The target is an AlpA family phage regulatory protein from Betaproteobacteria.

Target sequence: MHKQIANRGVRAKEGATILGCGQSTFWRYNSTRPDFPRPRSLSARMTVWDADELIAWRDSQIRAPRRS

Starting binder sequence: SEKRRLLEEKARALEELAKRLERALAEAGSDPEHRRAIRQAIDYARRASSSIEIFLDEFEPEEFERLAADMVPLLSRVIPELEERLRRLQAAQ

Folding the sequences together gives this model.
């Protein structure tokens, strides 16, 4: 809903903070999870993930399994 | 460093596995589930290889050594898993 947030690129350290995990876990997700957001290369040695995509992915992983 | 060299070797091995899987796809029959399984394995191999390359470029040497100590064992499990997938997929043809 907030387009301004959708365009903020974050490096791996901040991405891990967004997910609430360590950097090693962040890299495991990026390496092995097919649904994990794909990064963008802005330049050599400057790879970023979209912060809104990371947040959305995080929320999709912790959604409570509720059954009525 | 030694961990840098190990990760470079793993990224190369994963790319070679992806090429072997692409050949398996080219030789596969028309079964859509079989073909989908091969494509998924290609994506996994290429995604893991790409992630290693990004990781290798991301950090200064000191921070790299600390994080690589965790990453090497994690990524070491991907290659045997993909080799087993390739073996099973080729046997299923």
């Amino acid at each position: 809903m907030h387009k301004q947030i959708a365009n903020r690129g974050v490096r791996a350290k901040e991405g891990a903070t967004i997910l609430g995990c360590g950097q090693s876990t962040f890299w495991r997700y990026n390496s092995t999870r097919p649904d994990f957001p794909r990064p963008r290369s802005l330049s050599a040695r400057m790879t970023v993930w979209d912060a809104d995509e990371l947040i959305a992915w995080r929320d999709s992983q912790i959604r409570a399994p509720r059954r009525s | 460093s030694e961990k840098r060299r190990l990760l470079e070797e793993k990224a190369r091995a994963l790319e070679e596995l992806a090429k072997r899987l692409e050949r398996a796809l080219a030789e596969a029959g028309s079964d859509p589930e079989h073909r989908r399984a091969i494509r998924q394995a290609i994506d996994y191999a290429r995604r893991a290889s790409s992630s290693i390359e990004i990781f290798l470029d991301e950090f200064e040497p000191e921070e790299f050594e600390r994080l690589a100590a965790d990453m090497v064992p994690l990524l070491s499990r991907v290659i045997p898993e993909l080799e087993e997938r390739l073996r099973r997929l080729q046997a299923a043809q």

All structures and binding changes here are a computational model's predictions, not measurements.

## Candidate 1

Problem: The starting minibinder is the first reference. What does Asp70Phe, in its helix 3, do?

Solution: Predicted binding is reduced. Asp70 hydrogen-bonds to target Ser24, which a phenylalanine side chain cannot do. That loss may matter, but the candidate has no reliable pose to confirm it.

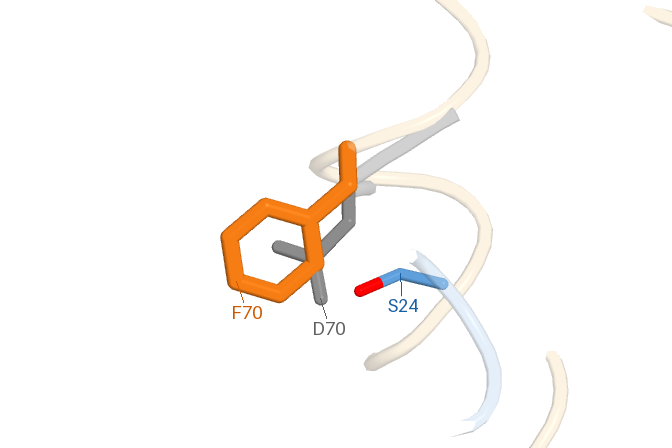
Asp70Phe beside target Ser24, with the old side chain gray, the new one orange and the target blue. Dashes in these pictures mark polar contacts in a single prediction; the text counts only contacts that most of the models share.

## Candidate 2

Problem: How does Ala48Tyr+Ser51Tyr, in helix 2, fare?

Solution: It greatly reduces predicted binding. Ala48 grazes target Ser31, while Ser51 hydrogen-bonds to target Asn30 and Ser31. Two bulky rings probably crowd this close approach, though their placement is uncertain.

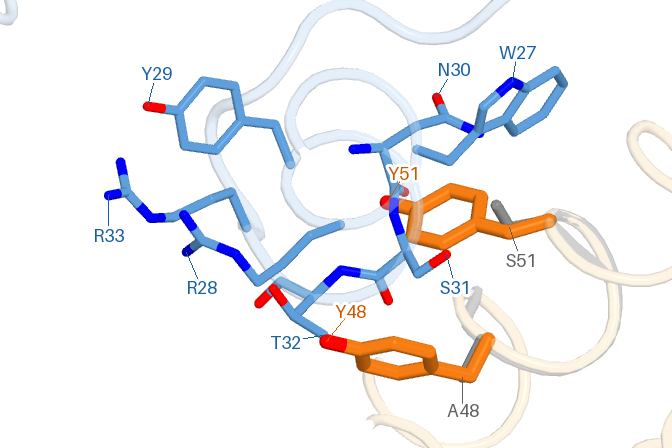
Ala48Tyr+Ser51Tyr overlaid on the reference pose, near target Asn30 and Ser31.

## Candidate 3

Problem: What follows from Glu58Asn+Val78Ile, in helices 2 and 3?

Solution: Predicted binding is reduced, and no dependable pose emerges. Glu58 forms a salt bridge with target Arg11 that neutral asparagine cannot keep. Val78 only brushes target Thr32, but either mutation could contribute.

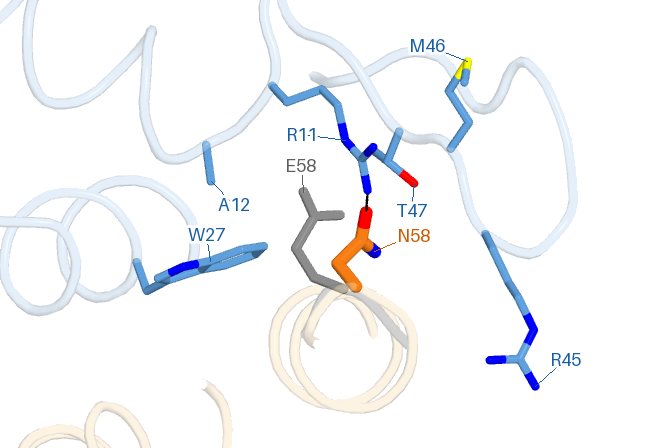
Glu58Asn near target Arg11 and Trp27.

## Candidate 4

Problem: What does Glu58Asp+Leu75Glu do to the same two helices' hold on the target?

Solution: The pair reduces predicted binding. Aspartate has less reach toward target Arg11, and glutamate puts charge where Leu75 lightly met target Ser31. With the pose unsettled, neither explanation is established.

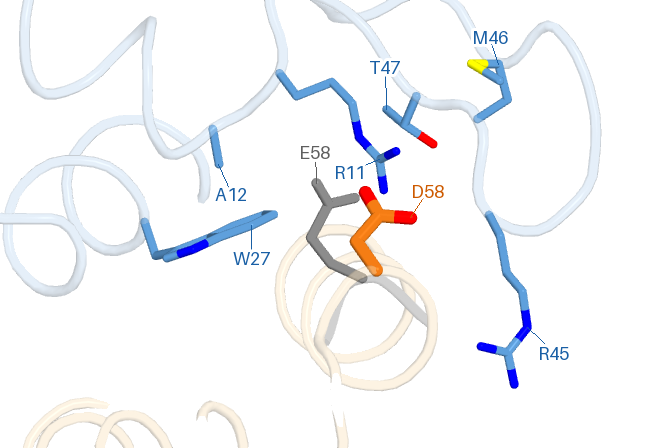
Glu58Asp near target Arg11 and Trp27.

## Candidate 5

Problem: How does Tyr44Arg+Asp57Pro, in helix 2, compare?

Solution: Predicted binding is reduced. In the reference, Tyr44 rests against target Thr32 and Asp57 skims target Arg45. The new contacts are uncertain, but proline may distort the helix.

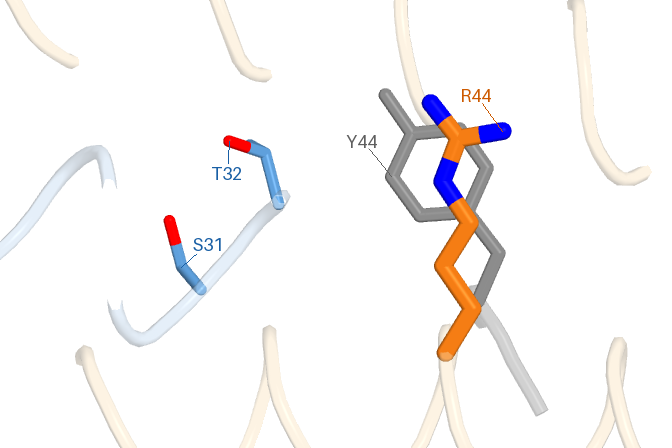
Tyr44Arg near target Ser31 and Thr32.

## Candidate 6

Problem: What about Tyr44Ala+Asp57Arg at those positions?

Solution: Predicted binding is improved, making this the reference. Ala44 gives up the contact with target Thr32, while Arg57 reaches far enough to hydrogen-bond to the backbone of target Ala44. Binder Arg47 also gains packing against target Asn30, Ser31 and Pro34. The new bond plausibly helps, but neither mutation is tested alone.

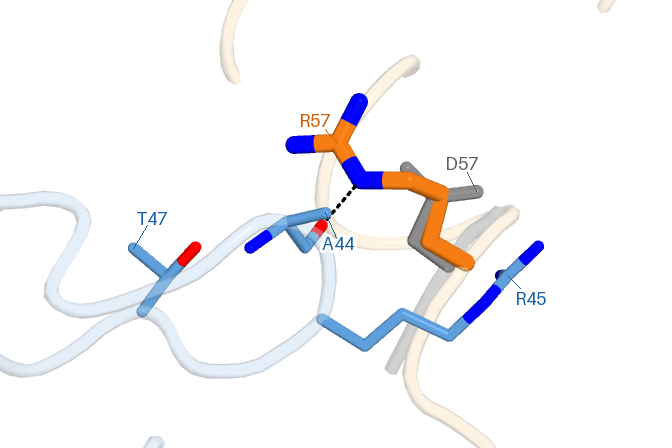
Asp57Arg near target Ala44, Arg45 and Thr47.

## Candidate 7

Problem: What is the effect of Glu58Tyr+Leu74Gln?

Solution: Predicted binding is sharply reduced, with no trustworthy pose. The reference's Glu58 hydrogen-bonds to the backbone and side chain of target Thr47, and Leu74 in helix 3 lies against target Arg28. A bulky ring may disrupt the first site, and a polar amide the second.

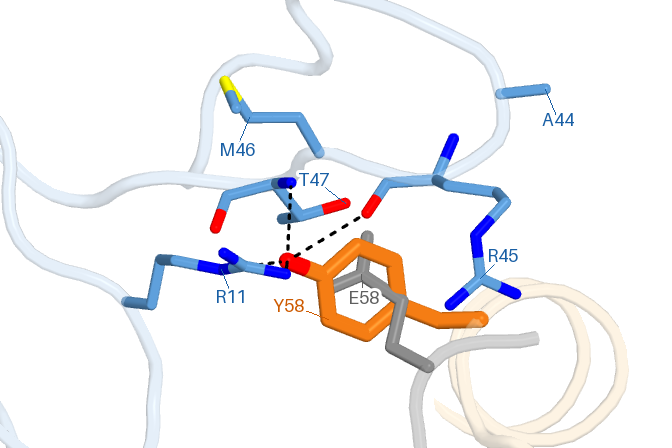
Glu58Tyr near target Arg11 and Thr47.

## Candidate 8

Problem: How does Asp43Tyr, in helix 2, fare?

Solution: It reduces predicted binding. A salt bridge to target Arg38 becomes a hydrogen bond, with the ring lying against target Pro34 and Arg38. Binder Arg47 also rearranges its contacts. The ring's packing apparently cannot repay the lost charge pairing.

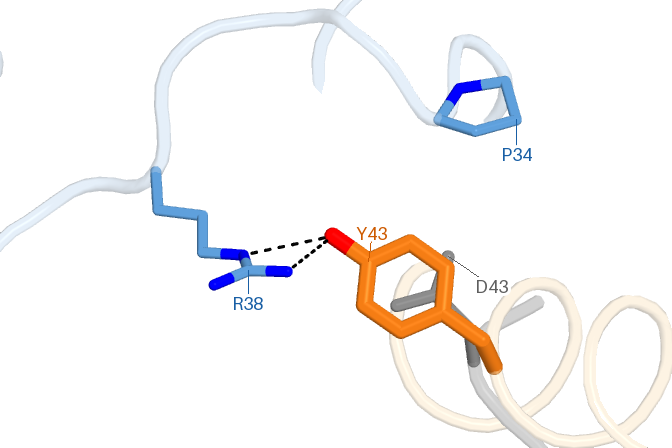
Asp43Tyr near target Pro34 and Arg38.

## Candidate 9

Problem: What does Met71Tyr+Leu74Trp do in helix 3?

Solution: The pair improves predicted binding and joins the reference. Tyr71 keeps methionine's contact with target Trp27 and adds a hydrogen bond to target Ser31. Trp74 covers target Ser31 and Thr32 as well as Arg28. Together these gains seem to outweigh binder Glu58's lost bonds to target Thr47.

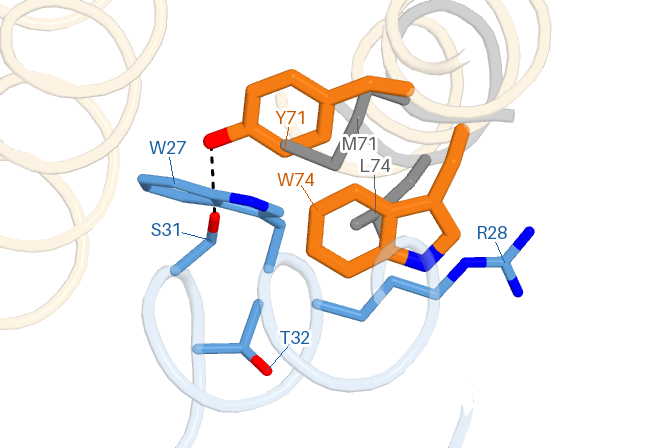
Met71Tyr+Leu74Trp near target Trp27, Arg28, Ser31 and Thr32.

## Candidate 10

Problem: How does Arg47Ser+Trp74Pro compare?

Solution: Predicted binding is greatly reduced, and the pose is unresolved. From helix 2, Arg47 hydrogen-bonds to the target backbone at Asn30, Arg33 and Phe36. Serine is probably too short for that network, while proline removes Trp74's broad surface and may bend helix 3.

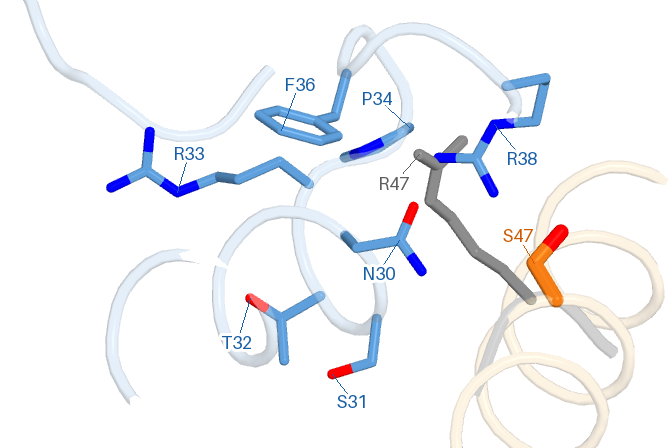
Arg47Ser near target Asn30, Arg33 and Phe36.

## Candidate 11

Problem: What follows from Ile54Asn+Asp70Ser?

Solution: A large reduction in predicted binding results. Asn54 in helix 2 still touches target Trp27 and Thr47, but a polar amide probably suits that patch less than isoleucine. Ser70 hydrogen-bonds to target Ser24, which Asp70 was simply touching, though losing the negative charge could also matter.

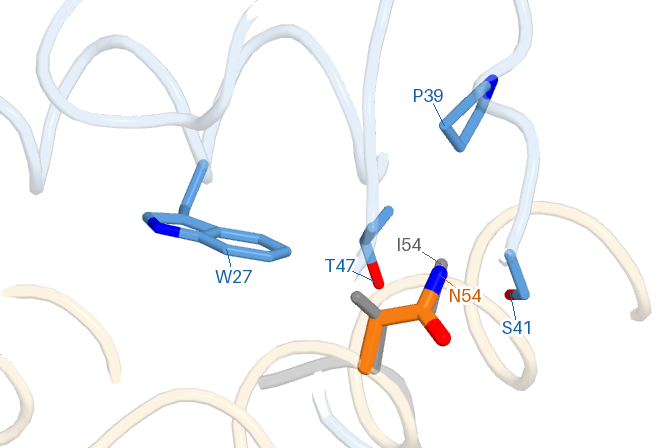
Ile54Asn near target Trp27 and Thr47.

## Candidate 12

Problem: What is the effect of Glu58Asp+Glu63Ala?

Solution: Predicted binding is reduced. Position 58 exchanges its salt bridge to target Arg11 and contact with target Trp27 for hydrogen bonds to target Thr47. In helix 3, Ala63 loses glutamate's hydrogen bond to target Gln23. Either loss could be responsible.

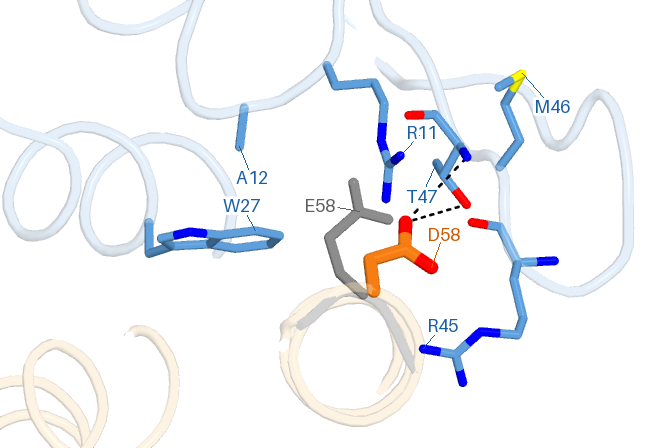
Glu58Asp near target Arg11, Trp27 and Thr47.

## Candidate 13

Problem: What does Trp74Ile do alone?

Solution: Predicted binding is essentially unchanged, so Trp74 stays. Isoleucine keeps the contact with target Arg28 but not those with Ser31 and Thr32. The extra coverage appears dispensable, hinting that Tyr71 mattered more in candidate 9.

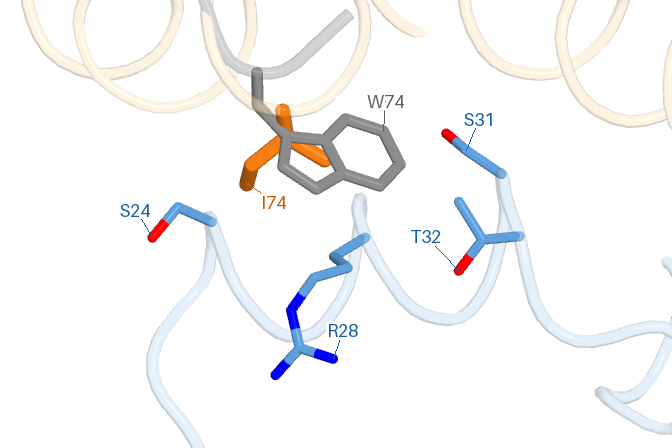
Trp74Ile near target Arg28, Ser31 and Thr32.

## Candidate 14

Problem: How does Phe59Val, in the loop after helix 2, fare?

Solution: It greatly improves predicted binding and becomes the reference. Both side chains touch target Trp27, but with valine, binder Glu58 gains packing against target Arg45 and Met46 and a hydrogen bond to the backbone of target Thr47. The smaller residue may let its neighbor settle closer.

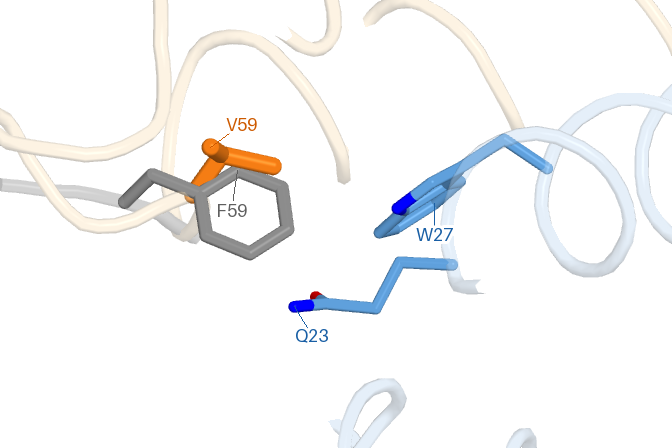
Phe59Val near target Gln23 and Trp27.

## Candidate 15

Problem: How does Glu58Asp+Trp74Leu compare?

Solution: Predicted binding is about unchanged, and the reference stands. Asp58 keeps the hydrogen bonds to target Thr47, and a backbone hydrogen bond replaces the salt bridge to target Arg11. Leu74 retains target Arg28 but loses Thr32. New packing by binder Arg47 against target Arg33 and Pro34 may compensate.

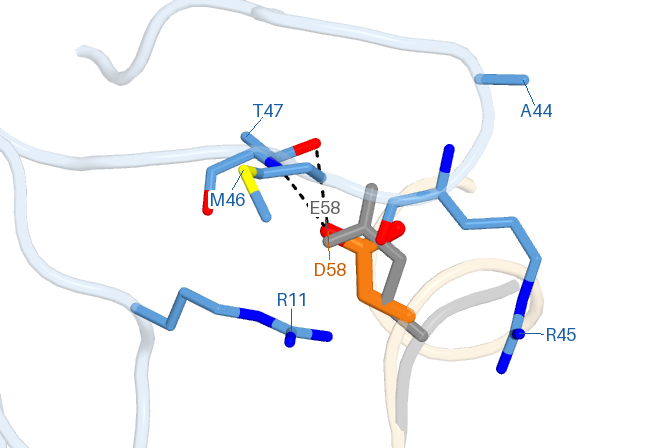
Glu58Asp near target Arg11, Arg45 and Thr47.

## Candidate 16

Problem: What does Phe55Leu do in helix 2?

Solution: Predicted binding is strongly reduced. Leucine still meets target Trp27, but binder Glu58 loses its salt bridge to target Arg11, and binder Arg47 and Ser51 lose some packing. The aromatic ring may help seat the whole helix.

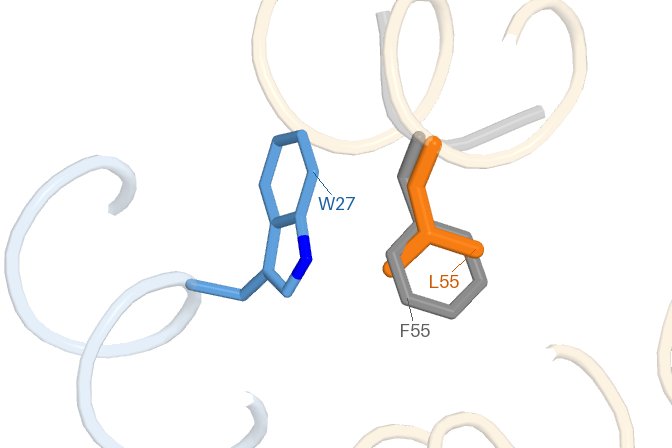
Phe55Leu beside target Trp27.

## Candidate 17

Problem: What follows from Ser51Glu?

Solution: It greatly reduces predicted binding, leaving no credible pose. Serine fits closely against target Asn30 and Ser31, hydrogen-bonding to both. Like tyrosine in candidate 2, glutamate is probably too large here.

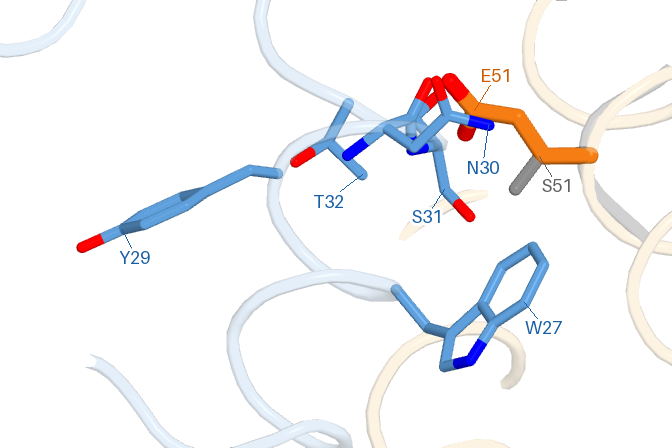
Ser51Glu overlaid on the reference pose, near target Asn30 and Ser31.

## Candidate 18

Problem: What is the effect of Glu58His+Trp74Pro?

Solution: Predicted binding is much reduced. His58 loses glutamate's salt bridge and hydrogen bonds, only grazing target Arg45 and Thr47. Pro74 still touches target Arg28 but may distort helix 3, where Glu63 and Asp70 lose salt bridges to target Lys13 and Arg28.

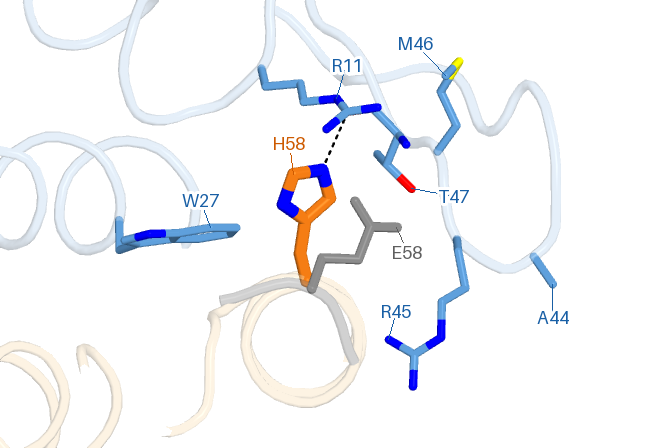
Glu58His near target Arg11, Arg45 and Thr47.

## What the target wants

The best design is candidate 14, carrying Tyr44Ala+Asp57Arg+Phe59Val+Met71Tyr+Leu74Trp, with predicted binding greatly improved over the start.

Final sequence: SEKRRLLEEKARALEELAKRLERALAEAGSDPEHRRAIRQAIDAARRASSSIEIFLREVEPEEFERLAADYVPWLSRVIPELEERLRRLQAAQ

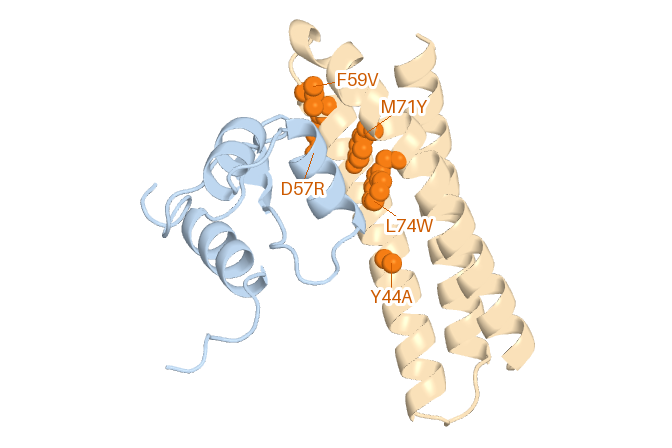
The final complex, with the target pale blue, the binder pale orange and mutated side chains as orange spheres.

The predictions favor a nonpolar cluster around target Trp27: binder Ile54, aromatic Phe55, compact Val59, and Tyr71, which also hydrogen-bonds to target Ser31. Binder position 74 accepts tryptophan, isoleucine or leucine against target Arg28.

Around that cluster, they favor a small Ser51 on the binder, with long Arg47 and Arg57 reaching the target backbone. Acidic binder residues at 43, 58, 63 and 70 pair with target Arg38, Arg11, Lys13 and Arg28, respectively.

They disfavor bulk at binder position 51, leucine at 55, and aromatic replacements for the acids at 43 and 70. Helix prolines, rings at 58 and polar amides at 54 or 74 also look worth avoiding, although that evidence comes only from paired mutations.